The target is the HTH hxlR-type domain-containing protein, with the sequence: MDKSICPRFEKAMGLMSQRWTGLIIYQLLTGPQRFCSIESAIGVSGRVLSERLKDLENEGIVKREVFPETPVRIEYSLTKKGISLEPLMREMERWSQDWLEA

The starting minibinder had the sequence: SFFAELAELGDDEEARRARELAEEGAEYYKETYYFDEDDESEEARLVRRAAEEMFREAFELAEEILARRQ

Modelled complex:
């Protein structure tokens, strides 16, 4: 069976099933943040967070901005593609509140 | 350890400044995880330098505080 599932949807599900990806996107819905703010909020190790942020950057969902200040300032934020995921994250949040125990 | 020594400095403005510098240094150090160890790009250099300078400033301020208290 070649596929009953659209390849684009399969890719999307693969990305969203990667550990920490959904939580990083959710955290960044509130705006640009520094690395340690994200790390603290979701409780992930710095090395794993770095790997996930690179993956999301490569997928065009997260952007890493370097501001030429002294000292240099680095912020992570959602791209337009990343921001477009907000309705999905909000529905997932609503579904979890309706159906899952804490 | 350096962070433990900073915690022992007390709660005046100088001590808080030293701890803030060290905390910022740690943040920039974690940003270096983004770069391979042999990455010599300008961005990698700036991030590594920021970490080093903030730790250096924290250390120098802590030494000044301790010297004045004796």

All structures and outcomes here were computed by a structure prediction model, and none was measured in the laboratory.

The first trial applied E27A+Y34D to the binder's second helix. E27 had formed a salt bridge with target R34 and rested against C36, while Y34 had lain against target K54 and R64, hydrogen bonding to E57 and, through its backbone, to K54. Predicted affinity fell sharply, so the starting design remained the parent sequence, the best so far and the basis for the next trial. The variant could not be placed reliably on the target. Losing either the salt bridge or the aromatic ring could have been responsible.

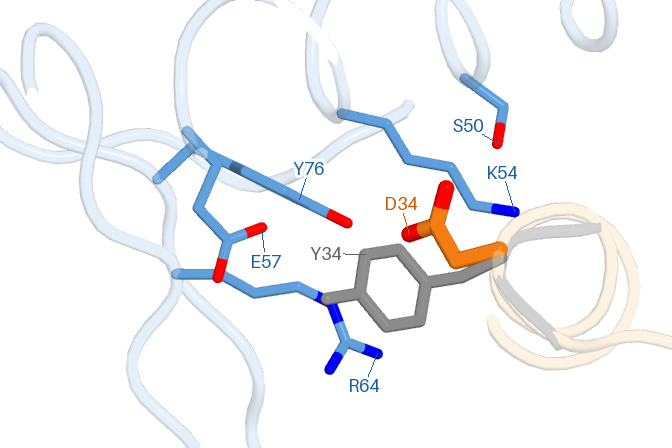
Y34D, overlaid on the parent's pose near target K54, E57 and R64, with the old side chain in gray, the new one in orange and target residues in blue. Only one of the repeated predictions is pictured each time, with dashes for its possible hydrogen bonds; only those that persist from model to model count as bonds in the text.

The second trial combined E24N+E31M+F35T. Binder E24 had paired with target R34, and the binder's loop residue F35 had grazed target R64. E31 had sat against target F35, I74 and Y76, with a salt bridge to R64 and a hydrogen bond to Y76. The combination was predicted to weaken binding greatly. No dependable complex emerged, plausibly because two target arginines had each lost an acidic partner.

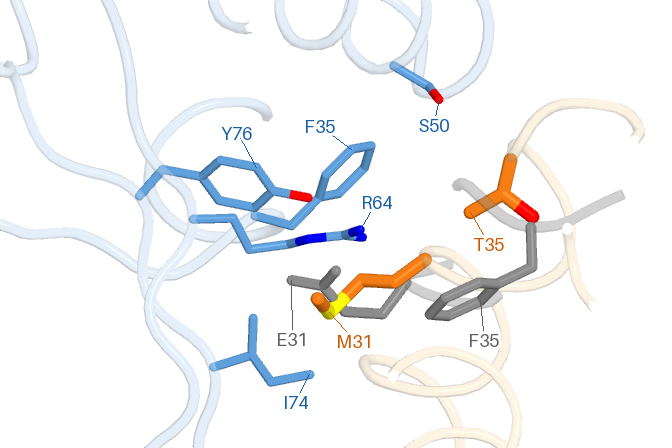
E31M+F35T beside target F35, R64, I74 and Y76.

In the third trial, E43D shortened a residue of the binder's third helix that had formed a salt bridge with target R64 and touched V66. The variant was predicted to bind more weakly, and its position on the target was uncertain. Since aspartate keeps the charge but has one methylene fewer, reach probably mattered here.

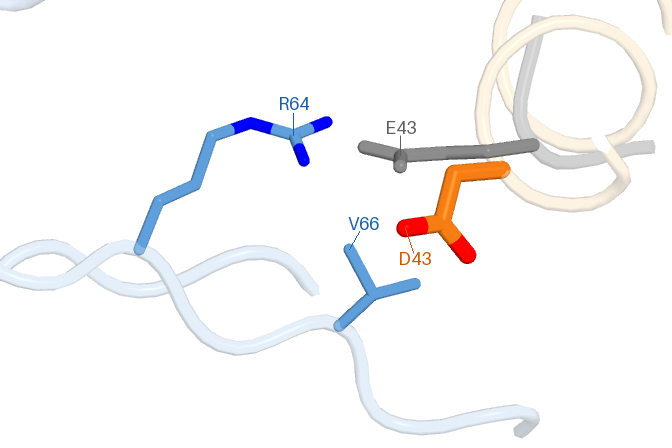
E43D with target R64 and V66.

The fourth trial tested Y28F+E31F. Binder Y28 had covered target P71 and V72 and hydrogen bonded to the V72 backbone, while E31 had linked target R64 and Y76. Predicted affinity dropped steeply, and the model settled on no convincing arrangement. Phenylalanine offers neither the hydroxyl nor the carboxylate of the original residues, although the cost of each substitution could not be separated.

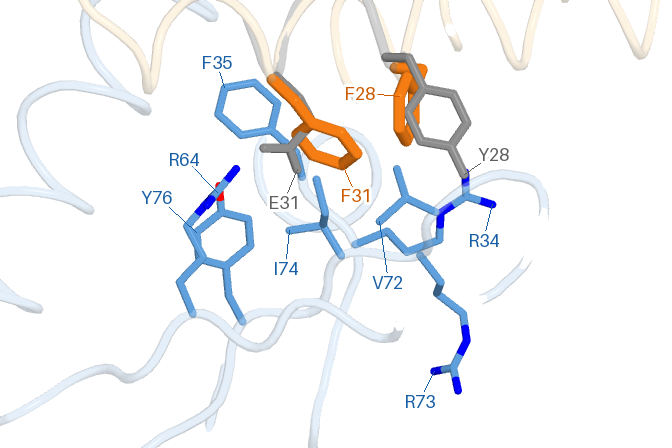
Y28F+E31F, overlaid on the parent's pose near target R64, V72, I74 and Y76.

The fifth trial, E31P, changed only the glutamate that had lodged among target F35, R64, I74 and Y76. Much weaker binding was predicted, with no trustworthy pose. Proline removes the carboxylate and also lacks the amide hydrogen that a helix uses, so the substitution may have disturbed the second helix as well as the local contacts.

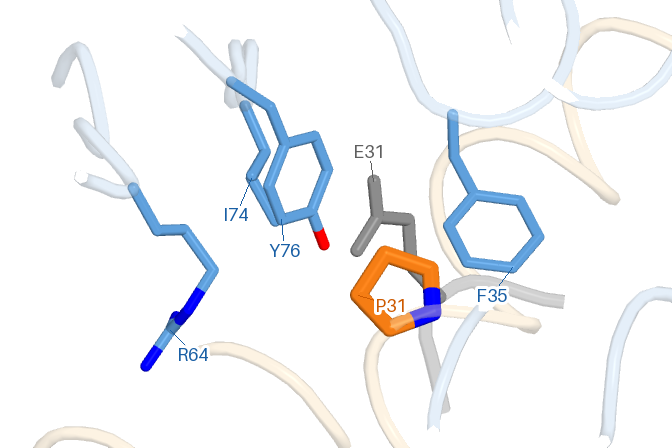
E31P amid target F35, R64, I74 and Y76.

In the sixth trial, Y34Q replaced the tyrosine that had met target K54, E57 and R64. Predicted affinity rose, and the variant became the parent sequence. Q34 lay against target F35 and I74 and hydrogen bonded to Y76. Its neighbours also changed partners: binder E31 gained bonds to target R34 and the F35 backbone, while binder E24 and K30 lost their salt bridges. The benefit may therefore have come from a wider resettling of the helix.

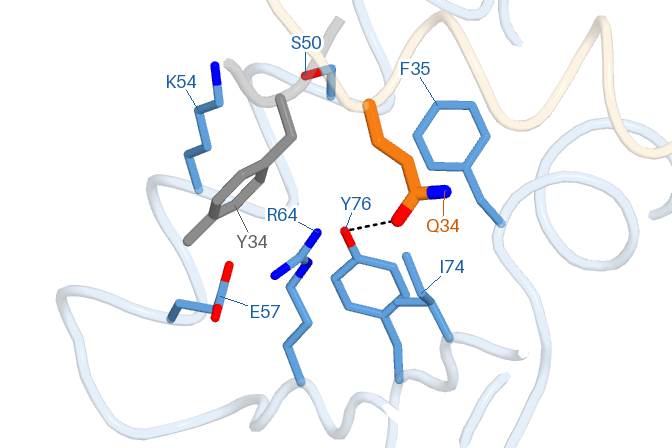
Y34Q with target F35, K54, E57, R64, I74 and Y76.

The seventh trial introduced Q34L+F35W. Binder Q34 had supplied the new hydrogen bond to target Y76, and binder F35 had only brushed target R64 and I74. The pair was predicted to weaken binding severely and left the binding geometry unresolved. Leucine's side chain cannot hydrogen bond, and tryptophan may have been too bulky for the loop.

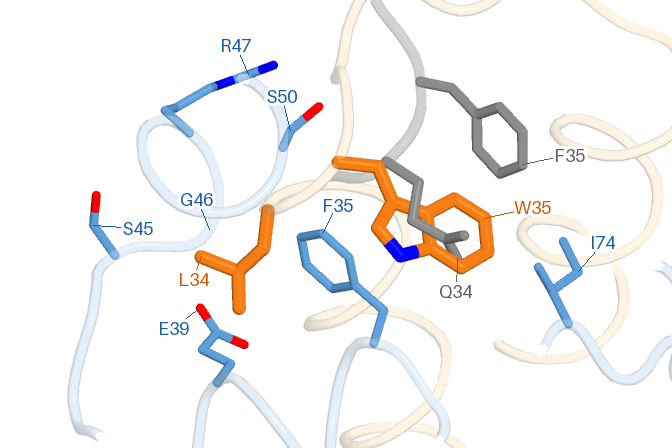
Q34L+F35W, overlaid on the parent's pose near target F35, R47, S50 and I74.

The eighth trial made Q34Y+F35Y+A50F. Binder Q34 had contacted target F35, I74 and Y76, whereas binder F35 had scarcely reached target R64 and I74, and A50 had just skimmed target P71. This variant was predicted to bind more tightly and became the parent sequence. Y34 recovered its original contacts, and E24 its salt bridge. Y35 hydrogen bonded to target R64, and F50 spread over target P71 and V72. With position 34 back to tyrosine, the advantage over the starting design lay with F35Y+A50F, probably through the added hydrogen bond, the larger nonpolar contact or both.

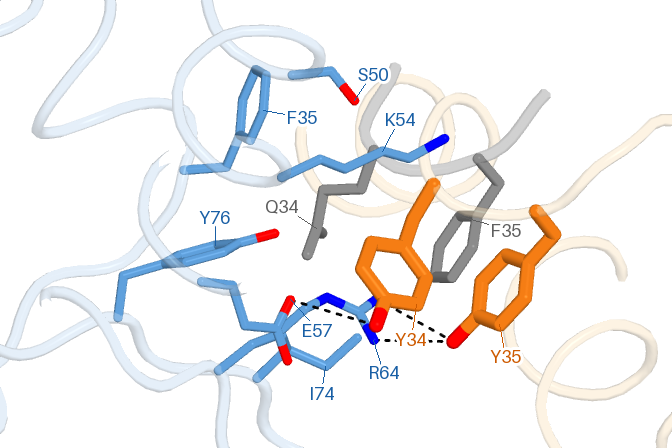
Q34Y+F35Y among target F35, K54, E57, R64 and Y76.

The ninth trial, E27F+K30Y+E31Q, altered three charged residues of the second helix, which had formed salt bridges with target R34, E39 and R64, respectively. Predicted affinity fell far below that of the parent sequence. No reliable contacts could be assigned, but the loss suggested that this helix depended on complementary charges.

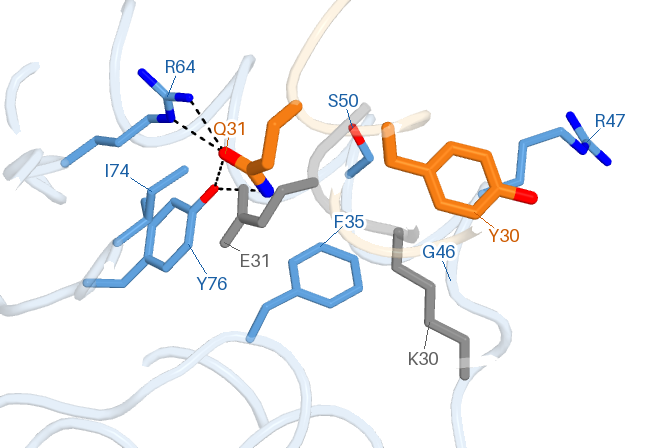
K30Y+E31Q near target F35, G46, R47, R64 and Y76.

The tenth trial examined E24F, at a position whose only contact had been the salt bridge to target R34. The substitution was predicted to weaken binding markedly. F24 found no lasting partner, and binder E27 lost its hydrogen bonds to the backbone of target F35 and C36. The glutamate at 24 may thus have helped to hold E27 in place in this parent.

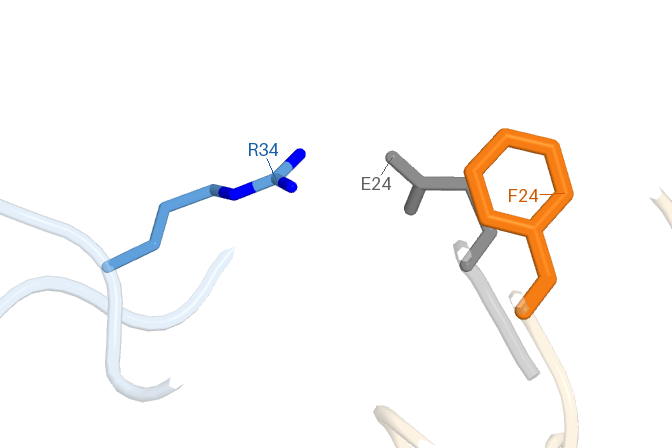
E24F beside target R34.

The eleventh trial applied E27F+E31Q with K30 left intact. E27 had engaged target R34 and the backbone of F35 and C36, and E31 had bonded to target R64 and Y76. The variant was predicted to bind far more weakly and could not be positioned with confidence. Keeping the lysine was evidently not enough when both carboxylates were gone.

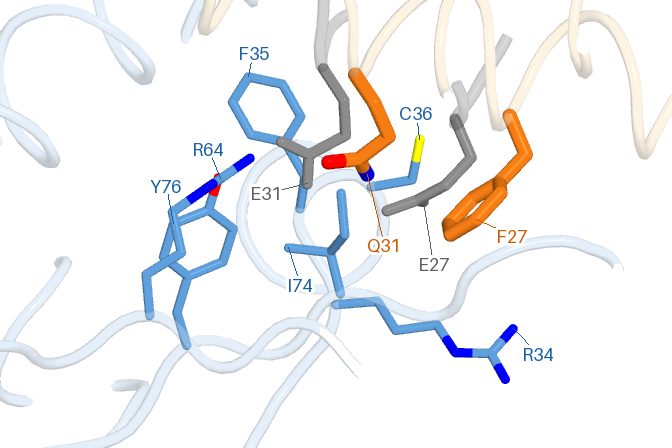
E27F+E31Q with target R34, F35, C36, R64 and Y76.

The twelfth trial took K30Y by itself. The lysine had run alongside target F35 and ended in a salt bridge with E39. Predicted affinity fell. Y30 still touched target F35 and reached G46, but it no longer paired with E39, and binder Y33 lost its own contact with G46. The ring apparently did not make up for the missing charge.

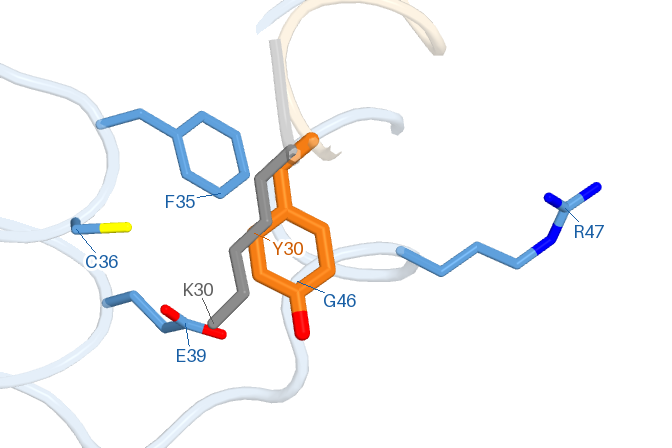
K30Y near target F35, E39 and G46.

In the thirteenth trial, K30R put a different positive side chain in place of the lysine that had met target F35 and E39. The substitution was predicted to weaken binding. Arginine kept both the packing and the salt bridge, so the contacts did not explain the preference for lysine.

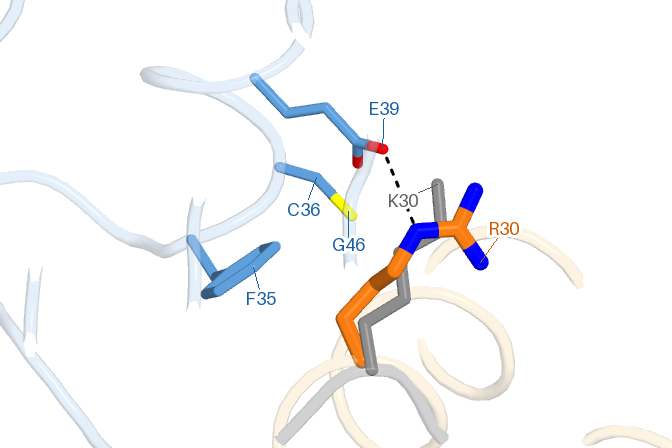
K30R alongside target F35, C36 and E39.

The fourteenth trial tested E24L+T32R. E24 had paired with target R34, whereas T32 had made no consistent contact. A large fall in predicted affinity followed. L24 only grazed target R34, R32 found no steady partner, and binder E27 lost its hydrogen bond to the target C36 backbone. The resemblance to E24F pointed to the missing salt bridge, though T32R may have contributed.

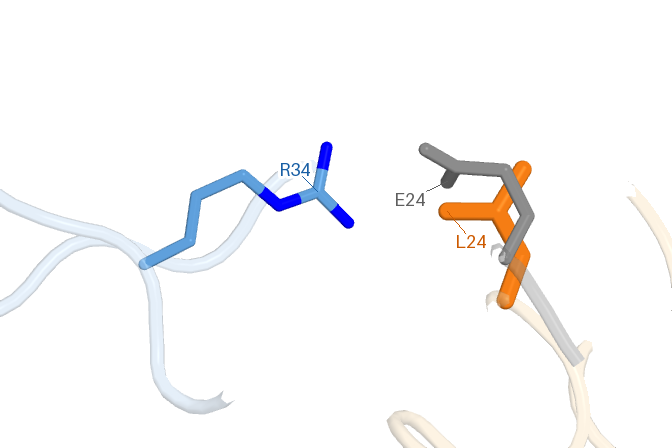
E24L next to target R34.

The fifteenth trial, Y33H, exchanged a ring that had rested on the target helix at G46, R47 and S50. The variant was predicted to bind more weakly. H33 retained only the contact with R47. Glycine leaves a helix surface open to a broad side chain, and the smaller, more polar imidazole probably covered that surface less well.

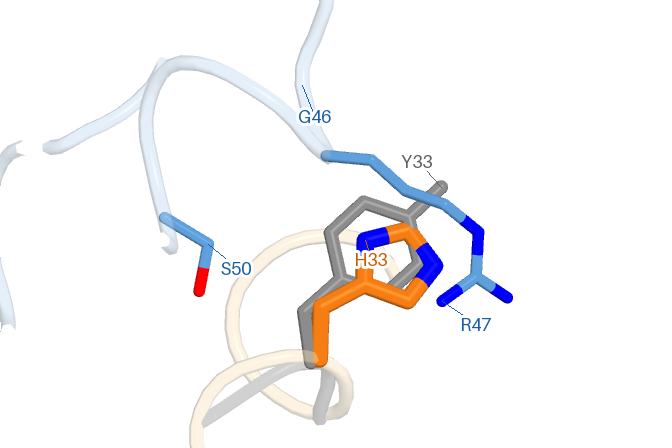
Y33H facing target G46, R47 and S50.

In the sixteenth trial, M54V replaced a methionine of the third helix that had leaned on target P71. Predicted affinity fell sharply. V54 made no steady contact with the target. Binder L46 and V47 picked up contacts, but E24 lost its salt bridge and E27 part of its hold. Valine, which is short and less suited to helices, may have failed to reach the proline and let the binder shift.

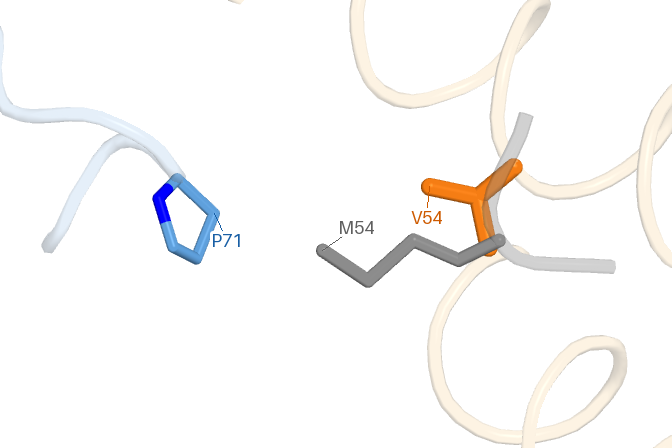
M54V opposite target P71.

The seventeenth trial combined A26E+K30Y+F50W. A26 had lightly touched target C36, K30 had met target F35 and E39, and F50 had covered target P71 and V72. Predicted affinity was essentially unchanged, and the parent sequence was kept. E26 had no regular partner, Y30 lay against target F35, G46 and R47, and W50 spanned target T70, P71 and V72. Because K30Y alone had been unfavorable, one or both of its companions presumably compensated.

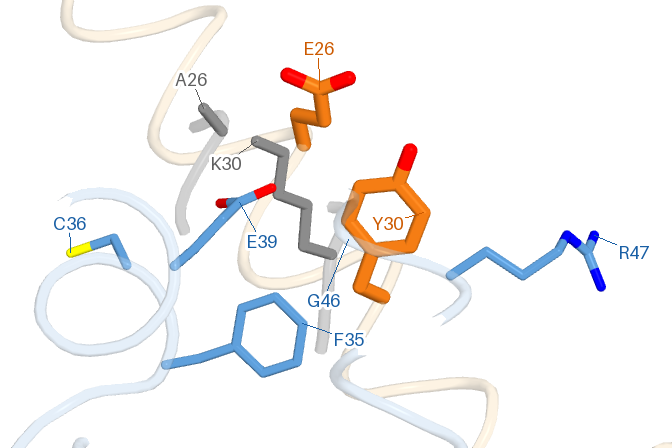
A26E+K30Y with target F35, C36, E39, G46 and R47.

The eighteenth trial introduced E27Q+F55G. E27 had bonded to target R34 and the backbone of F35 and C36, while F55 had made no sustained target contact. The pair was predicted to weaken binding greatly. Q27 stayed against target R34 and C36, but a hydrogen bond replaced the salt bridge and the backbone bonds disappeared. G55 remained out of contact, yet glycine could have destabilized the third helix, so the lost charge was only one possible cause.

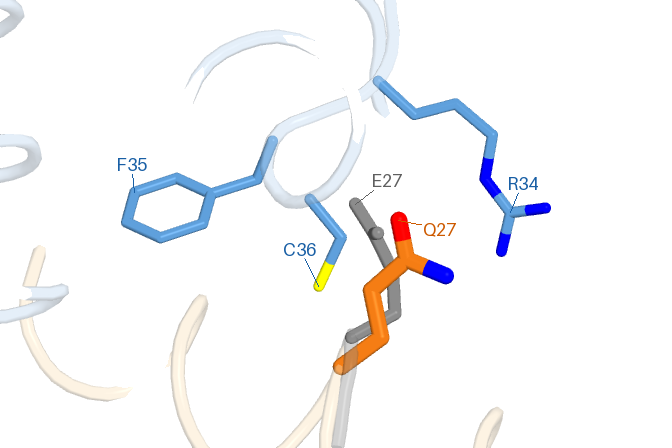
E27Q beside target R34, F35 and C36.

The nineteenth trial made A26M+M54F. A26 had been in glancing contact with target C36, and M54 had rested on target P71. The substitutions were predicted to strengthen binding and were carried forward. M26 still only brushed C36, F54 lay against P71, and binder Y34 lost its hydrogen bond to target E57. Aromatic rings often stack well on proline, which made M54F a plausible source of the gain, although neither substitution was tested alone.

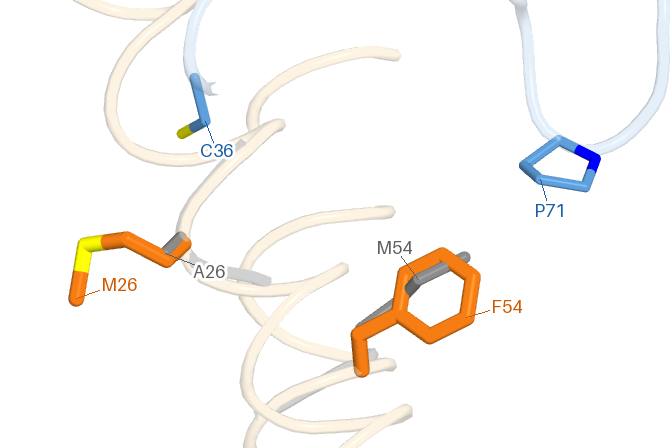
A26M+M54F with target C36 and P71.

The best design overall carried A26M+F35Y+A50F+M54F. Its interface was modelled with confidence, and it was predicted to bind far more tightly than the starting design.

Its sequence was: SFFAELAELGDDEEARRARELAEEGMEYYKETYYYDEDDESEEARLVRRFAEEFFREAFELAEEILARRQ

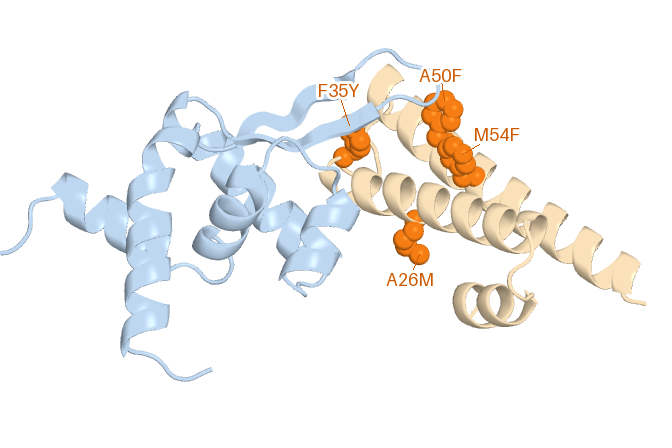
The whole final complex, with the target in pale blue, the binder in pale orange and the side chains that differ from the start as orange spheres.

Against this target, the predictions favored a binder with closely matched charges along its second helix: glutamates at 24 and 27 for target R34, glutamate at 31 for target R64 and Y76, and lysine at 30 for target F35 and E39. The evidence for 27 and 31 was less direct, since it came from combined substitutions or from proline. On the third helix, glutamate at 43 suited target R64 better than aspartate did.

Around these charges, the predictions favored aromatic side chains. Binder Y28, F50 and F54, assisted by L46, covered the target loop from T70 to V72, while Y33 lay over target G46, R47 and S50, and Y35 offered a hydrogen bond to target R64. Position 34 accommodated tyrosine or glutamine with different contacts, and glutamine was preferred in the starting background. The substitutions to avoid, by these predictions, were nonpolar replacements for the interface glutamates, proline within the second helix, and smaller side chains at 33, 43 or 54. Even exchanges that kept the charge, K30R and E43D, lowered predicted affinity.